Scientist: The target is a nuclear pore complex subunit from unclassified Bacteroidota, or possibly one domain of it: MDVLNLKGTDDTPTIVLNAEEKVFNISGRSLPEDAASFYNPVLTWLDDFATTQSGVAMKFEVKLEYFNTASSKLLLDIFSKLESINSNNGNSVNLEWYYEDDDEDMMEAGEEYSELVELNFTLKQY

The starting antibody Fv is: VH: EVQLVESGGDLVKPGGSLKLSCAASRFPISKAQMSWVRQTPDKRLEWVATIIVFVDLFYYPDSVKGRFTISRDNAKNTLYLQMSSLRSEDTAMYYCARSFHGALHYWGQGTSVTVSS VL: DVVMTQTPLSLPVSLGDQASISCRSSQSLLNAKGENYLHWYLQKPGQSPKVLMYKASNRASGVSDRFSGSGSGTDFTLKISRVEAEDLGVYFCSQSRHPPYTFGAGTKLELK

This is the structural model for those sequences.
Amino acid sequence: MDVLNLKGTDDTPTIVLNAEEKVFNISGRSLPEDAASFYNPVLTWLDDFATTQSGVAMKFEVKLEYFNTASSKLLLDIFSKLESINSNNGNSVNLEWYYEDDDEDMMEAGEEYSELVELNFTLKQY
Amino acid sequence: EVQLVESGGDLVKPGGSLKLSCAASRFPISKAQMSWVRQTPDKRLEWVATIIVFVDLFYYPDSVKGRFTISRDNAKNTLYLQMSSLRSEDTAMYYCARSFHGALHYWGQGTSVTVSS
Amino acid sequence: DVVMTQTPLSLPVSLGDQASISCRSSQSLLNAKGENYLHWYLQKPGQSPKVLMYKASNRASGVSDRFSGSGSGTDFTLKISRVEAEDLGVYFCSQSRHPPYTFGAGTKLELK
């Protein structure tokens, strides 16, 4: 599988999806002007992973300082694809959702996402 | 402090319609899970609608599905409940509430709806 | 829908008594992380309900340590170590694990 490596900006997160090195993370700030266009390569990559990979124990890390409403919907789409990966081909997914010590809104968002999908969500304070 | 203020409760005839409002302050509803809960005259509580605003997911019990619609206006920081095809059993105090840690941590004072001939 | 059954429906007490209220659900309220999405509310006369406990055993902000919650899965208990006049009212349990949310019928805590 090709590596997806998007370098973050002030308004877009860093995204690294590398099946060979088993690195799966989204980090930084998510304020893209067009969230659907920004996240489409991620959704496509996960679709390709679901059809070509088997037996992978994926640790998927999400460490966002902030995300806008449009990103919220695309994150749910990403998590739904991870749910499908977790259910097929002997793959497993542990999603790690990071939040700062005093960021109750980010912690609550992780809780709410964890109730919307059938995934093992680990909420991690930093 | 978080505040929720409901309005729009009224006396309506069966088959009528009514739109309730809930003005929120001190938090953005665009990032919240919000609900409408009603308390019937026998004092039972019934959850009637939820919106997980940040992902636009909507949940209703069968008792109101197809008749009630939860919605919001993020710019006005206001939650709505559009009720149609009202029945006498819809008579209740209607509360707006915000979830935190899965529970309804913040409740308004309620607005009264009476459905009677 | 998940059915929530509270017992007793009426609980007469004297001030200073210990009180215990049971709530049972028709389905497990555990999530994948082992958290119970069972909550307790108190409604005093003429007021809106107020959260007391969330996720079975966590006290909401400003709630006296006289309140404690326990249980897991389908069987839950709220205890009040020493009943005070301010504790009188109707106690509701609810679940938020399985939409739609559902509530118990309530337990009225009242003086003998």

Colleague: None of these binders has been made or assayed, so every structure and outcome is a prediction.

Scientist: Numbering each chain sequentially, what happens in the first trial, with heavy-chain I52N and F100N?

Colleague: Ile52 rests on the target's Leu116, and Phe100 on its Glu104 and Glu108. The variant underperforms in silico, so the starting design remains the parent, the best so far. No reliable pose emerges. Lost nonpolar surface may be the cause, at either position or both.

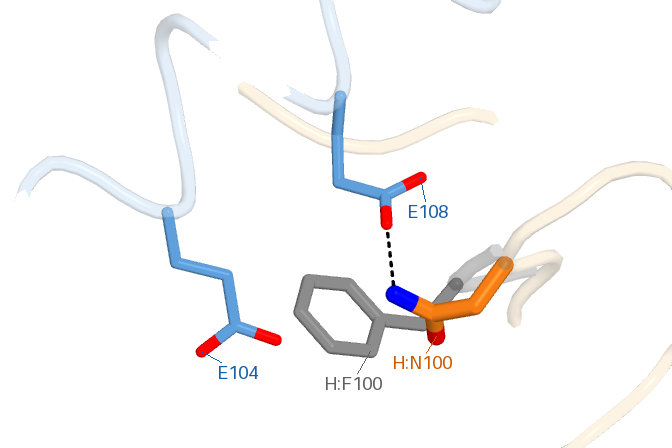
Heavy-chain F100N near target Glu104 and Glu108, with the old side chain gray, the new one orange and target residues blue. Throughout, dashed lines are the polar contacts of just the one model drawn; the text follows the consensus of the predictions, so the two can differ.

Scientist: What about heavy-chain R98L?

Colleague: Arg98 only grazes the target's Asp105. This variant is expected to be a weaker binder and is dropped. Its placement is uncertain, but positive charge may be useful beside this acidic stretch.

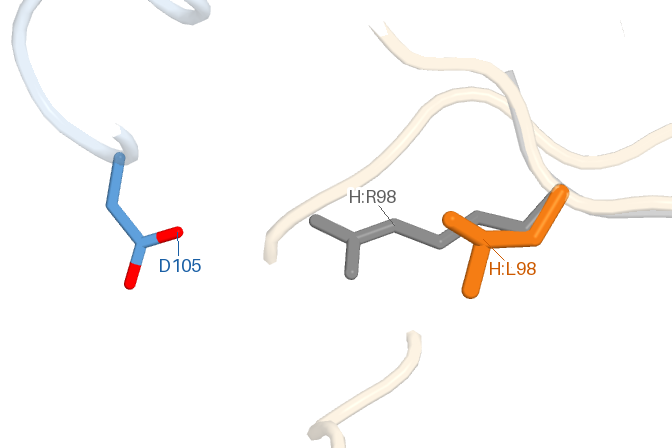
Heavy-chain R98L laid onto the parent's pose, near target Asp105.

Scientist: And heavy-chain S99R with light-chain A32F?

Colleague: Ser99 brushes the target's Glu108, while Ala32 has no consistent contact. The pair outperforms in silico and becomes the parent. In a shifted pose, Phe32 lies against target Glu118, Leu119 and Asn120, while Arg99 finds no lasting partner. Covering that loop with a ring plausibly helps, though neither swap is tried alone.

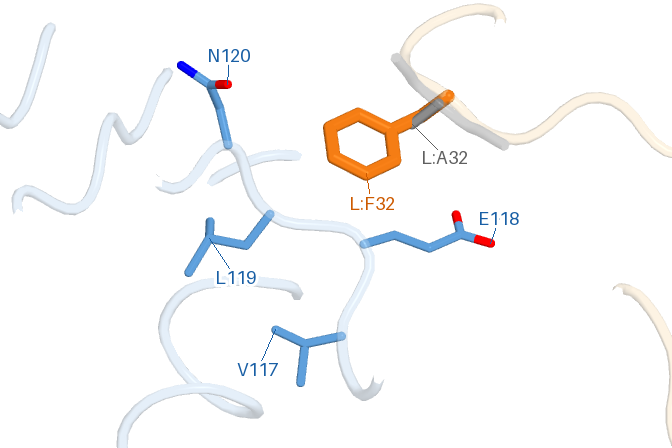
Light-chain A32F by target Glu118, Leu119 and Asn120, with the old binder laid onto the new pose.

Scientist: How does heavy-chain V55Q fare?

Colleague: Val55, in CDR-H2, sits against the target's Ser72 and Leu76. With glutamine, the design is expected to be a much weaker binder, so valine stays. There is no dependable pose, but an amide probably suits this partly hydrophobic patch poorly.

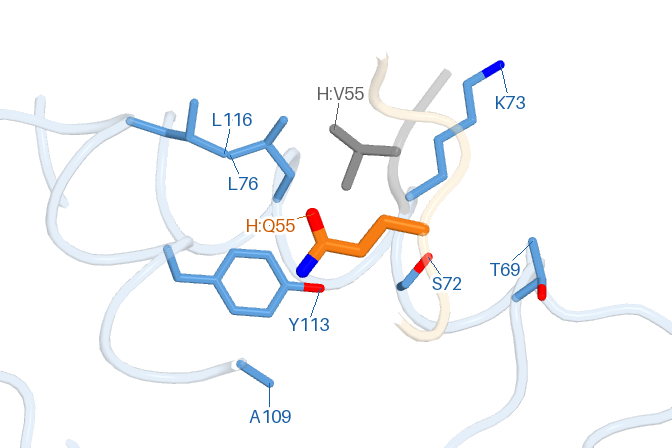
Heavy-chain V55Q among target Ser72, Leu76, Tyr113 and Leu116.

Scientist: Suppose we combine heavy-chain Q33K and light-chain F32L?

Colleague: Gln33 hydrogen-bonds to target Glu112, and Phe32 covers the target loop from Glu118 to Asn120. The combination underperforms badly in silico and is discarded. Without a clear pose, I can't separate a disturbed hydrogen bond from the missing ring.

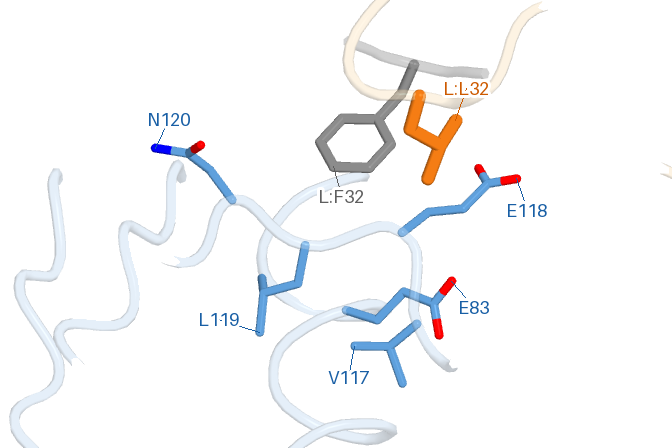
Light-chain F32L laid onto the parent's pose, beside target Glu118, Leu119 and Asn120.

Scientist: What of heavy-chain F54Y with light-chain F32S?

Colleague: Phe54 contacts the target's Glu112, Tyr113 and Leu116, and Phe32 covers that same loop. The result is expected to be a weaker binder, and the parent stands. Its geometry is unresolved, so the cost could come from burying a hydroxyl at 54, shrinking 32, or both.

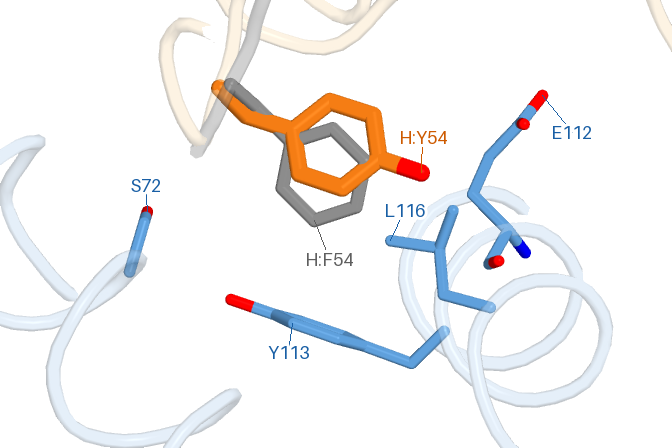
Heavy-chain F54Y near target Ser72, Glu112, Tyr113 and Leu116.

Scientist: And heavy-chain V55S?

Colleague: This replaces the valine touching target Ser72 and Leu76. In silico it underperforms by a wide margin and is set aside. No trustworthy pose results, but serine and glutamine differ in size and both do poorly, suggesting that polarity is the problem.

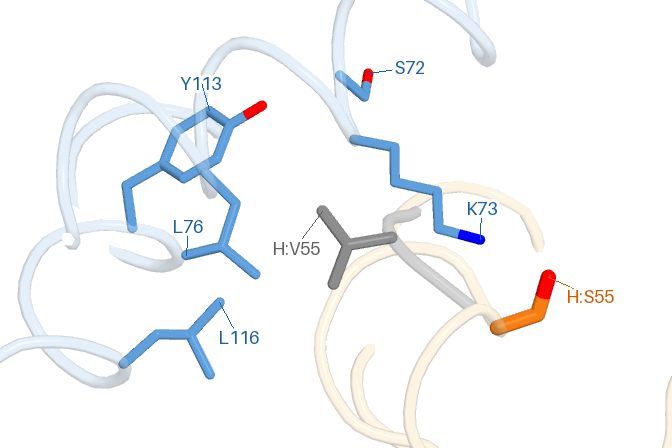
Heavy-chain V55S laid onto the parent's pose, near target Ser72 and Leu76.

Scientist: What do heavy-chain F54Y and V55Y do together?

Colleague: Phe54 meets target Glu112, Tyr113 and Leu116, while Val55 meets target Ser72 and Leu76. The double swap is expected to be a far weaker binder, so neither is kept. It can't be placed reliably, though two tyrosines may be too bulky or polar here.

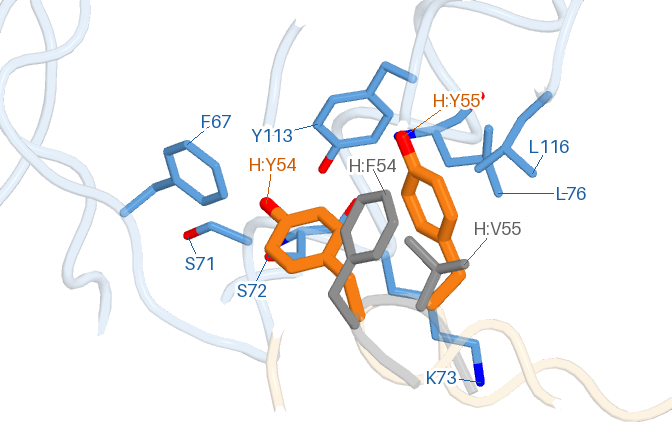
Heavy-chain F54Y and V55Y laid onto the parent's pose, near target Ser72, Leu76 and Tyr113.

Scientist: How about heavy-chain F54S alone?

Colleague: That removes the ring lying on target Glu112, Tyr113 and Leu116. The variant greatly underperforms in silico, leaving the parent in place. Although its pose is unclear, this single swap suggests that position 54 needs hydrophobic bulk.

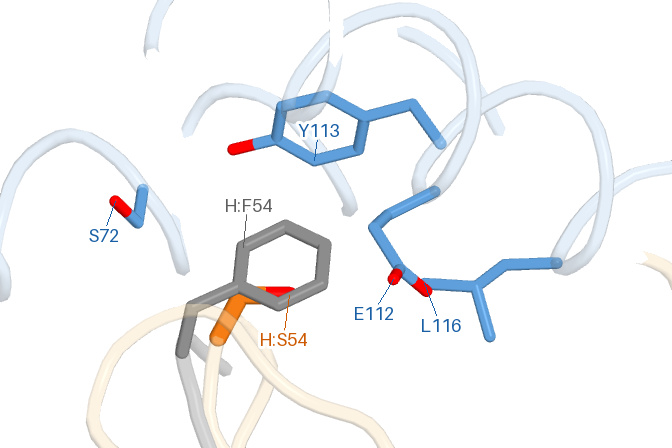
Heavy-chain F54S laid onto the parent's pose, near target Glu112, Tyr113 and Leu116.

Scientist: What does light-chain Y37H do?

Colleague: Tyr37 hydrogen-bonds to the target's Glu115. Histidine underperforms in silico and isn't retained. It still bonds to Glu115 and also presses against it, but heavy-chain Ile52 and Phe54 lose target Leu116. The shorter side chain may subtly alter how the antibody sits.

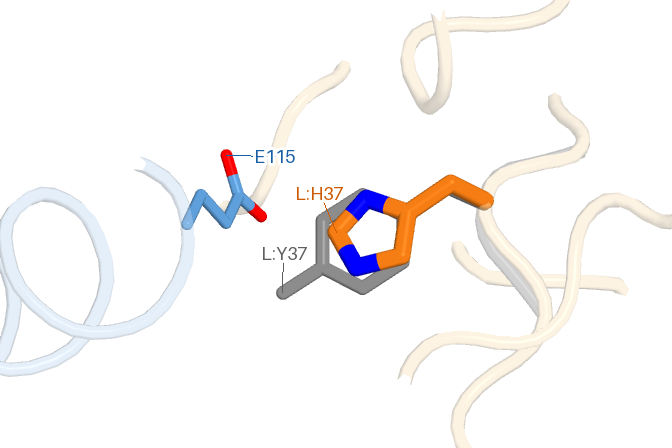
Light-chain Y37H at target Glu115, with the old binder laid onto the new pose.

Scientist: And the trial pairing heavy-chain F54L and F100Y?

Colleague: Phe54 lies on target Glu112, Tyr113 and Leu116, while Phe100 just skims Glu112. Predicted binding is essentially unchanged, so the parent stays. Leu54 touches target Phe67, Ala109, Glu112 and Tyr113, with a backbone hydrogen bond to Ser72, and Tyr100 hardly reaches target Glu108. Leucine may be adequate here, or the swaps may offset each other.

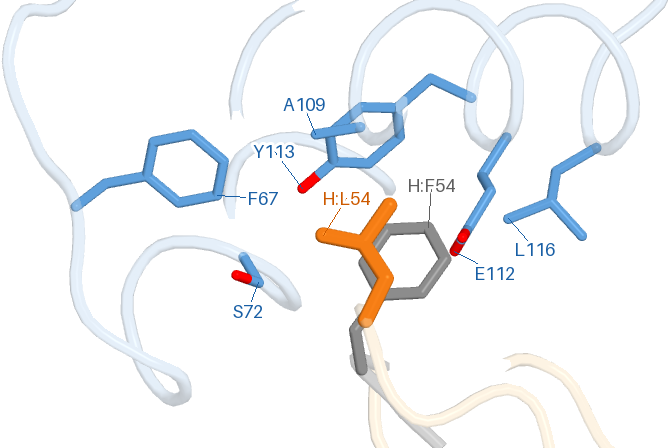
Heavy-chain F54L among target Phe67, Ser72, Ala109, Glu112 and Tyr113.

Scientist: What comes of heavy-chain I52M?

Colleague: Ile52 leans on the target's Leu116. The methionine version is expected to be a weaker binder and is dropped. Met52 reaches target Glu112 too, but the pose moves, and heavy-chain Phe54 trades target Tyr113 and Leu116 for Asp105, Glu108 and Ala109. That more acidic surface probably suits the ring less.

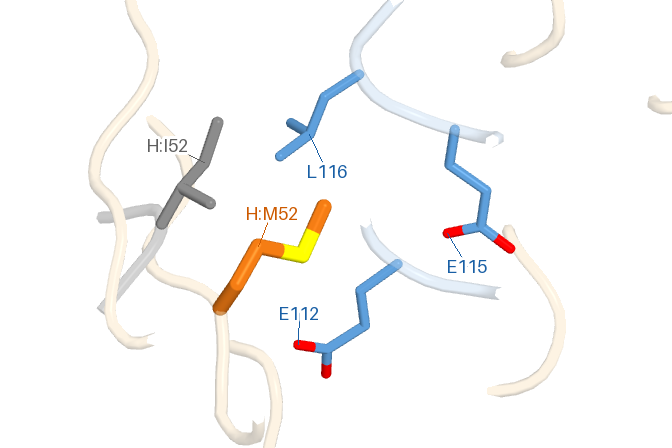
Heavy-chain I52M near target Glu112, Glu115 and Leu116.

Scientist: And heavy-chain V55L?

Colleague: Val55 touches target Ser72 and Leu76. Leucine outperforms it in silico, giving a new parent. The pose adjusts, with Leu55 against target Ser72 and Tyr113, and heavy-chain Phe54 and Phe100 gaining target Ala109 and Glu108, respectively. A little more reach, without added polarity, likely fills the site better.

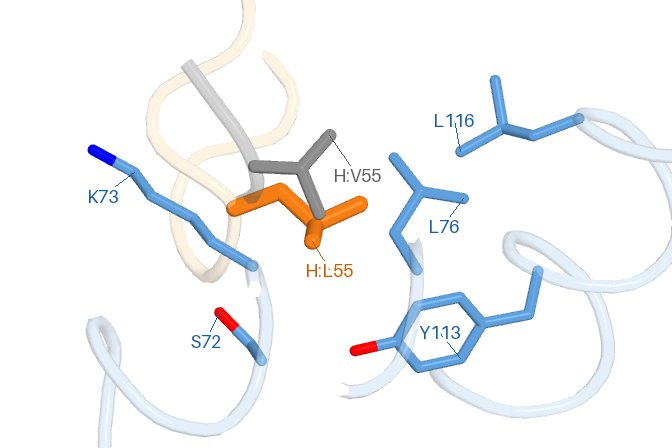
Heavy-chain V55L among target Ser72, Leu76 and Tyr113.

Scientist: On this parent, what does heavy-chain F54L do alone?

Colleague: Phe54 now nestles among target Phe67, Ser72, Ala109, Glu112 and Tyr113. The swap underperforms in silico, so phenylalanine stays. Leu54 keeps the backbone hydrogen bond to Ser72 but packs only against Phe67, suggesting that the broad ring spans this site better.

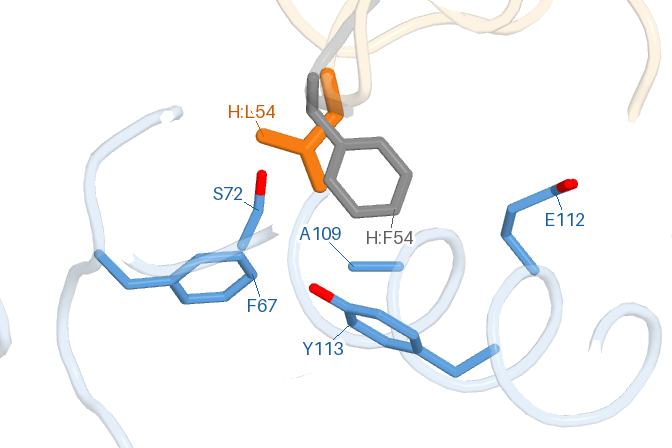
Heavy-chain F54L beside target Phe67, Ser72, Ala109, Glu112 and Tyr113.

Scientist: What about light-chain K33Q?

Colleague: Lys33 lies against the target's Phe121 and hydrogen-bonds to its backbone. The variant is expected to be a much stronger binder and becomes the parent. Gln33 still touches Phe121 but bonds to the backbone of target Leu119, while heavy-chain Gln33 gains a hydrogen bond to target Glu108. A neutral amide may fit better because it is cheaper to remove from water than a charge.

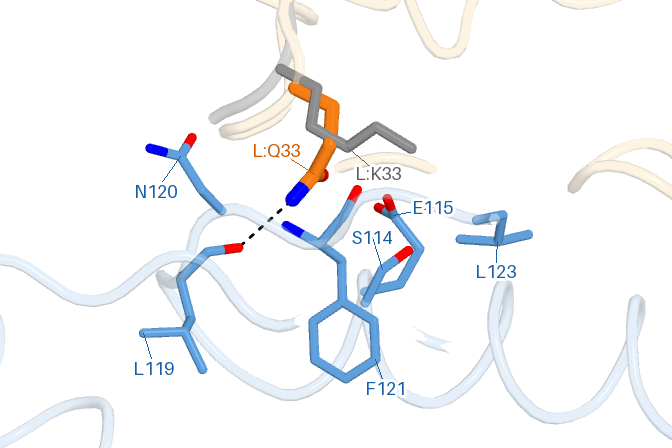
Light-chain K33Q near target Leu119, Asn120 and Phe121.

Scientist: How do heavy-chain Q33K and F100E fare?

Colleague: Heavy-chain Gln33 bonds to target Glu108 and touches Glu112, while Phe100 rests on target Met107 and Glu108. The pair underperforms sharply in silico and is discarded. Lys33 forms a salt bridge with Glu112, but Glu100 holds no contact, and the shifted pose takes heavy-chain Phe54 off target Phe67. The acidic helix may repel glutamate, though either swap could contribute.

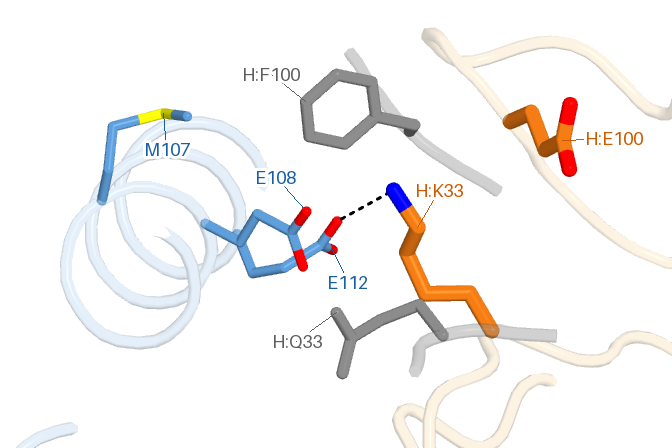
Heavy-chain Q33K and F100E near target Met107, Glu108 and Glu112.

Scientist: And heavy-chain A32R with Q33K?

Colleague: Ala32 has no stable contact, and Gln33 engages target Glu108 and Glu112. This design is expected to be a weaker binder, so the parent stands. Arg32 forms salt bridges with target Asp105 and Glu108, and Lys33 with target Glu115. However, heavy-chain Arg99 loses its bridge to Glu112, and light-chain Asn31 lets go of Glu115. The added charges may displace existing partners.

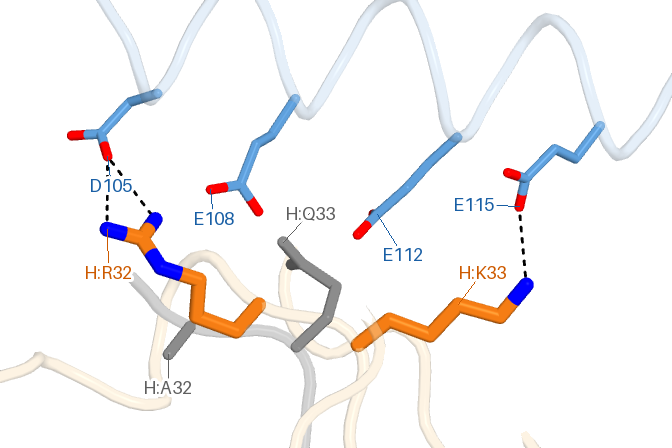
Heavy-chain A32R and Q33K near target Asp105, Glu108, Glu112 and Glu115.

Scientist: Which design is best overall?

Colleague: It carries heavy-chain V55L and S99R with light-chain A32F and K33Q. Its interface is modelled confidently, and it is expected to be a far stronger binder than the start: VH: EVQLVESGGDLVKPGGSLKLSCAASRFPISKAQMSWVRQTPDKRLEWVATIIVFLDLFYYPDSVKGRFTISRDNAKNTLYLQMSSLRSEDTAMYYCARRFHGALHYWGQGTSVTVSS VL: DVVMTQTPLSLPVSLGDQASISCRSSQSLLNFQGENYLHWYLQKPGQSPKVLMYKASNRASGVSDRFSGSGSGTDFTLKISRVEAEDLGVYFCSQSRHPPYTFGAGTKLELK

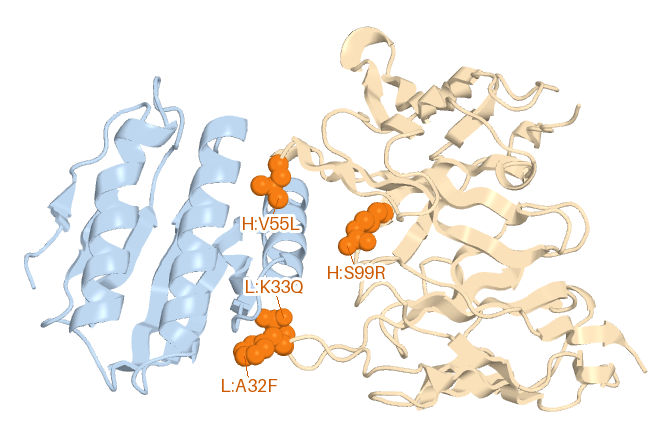
The final complex, with the target pale blue, the binder pale orange and the changed side chains as orange spheres.

Scientist: So what does this target want from a binder?

Colleague: The predictions favor a hydrophobic CDR-H2. Heavy-chain Phe54 supplies a ring against target Phe67 and Tyr113, Leu55 an aliphatic side chain against target Ser72, Leu76 and Tyr113, and Ile52 is best retained. On the light chain, they favor neutral Gln33 by target Leu119 and Phe121, Tyr37 at target Glu115, and probably an aromatic ring at 32, although that position never changes alone.

Along the target's acidic helix, the best model uses heavy-chain Gln33 for hydrogen bonding, Arg98 and Arg99 for salt bridges, and Phe100 for packing. The predictions argue against polar side chains at heavy-chain 54 and 55, and against every combination tried with lysine at heavy-chain 33, even when it forms a new salt bridge.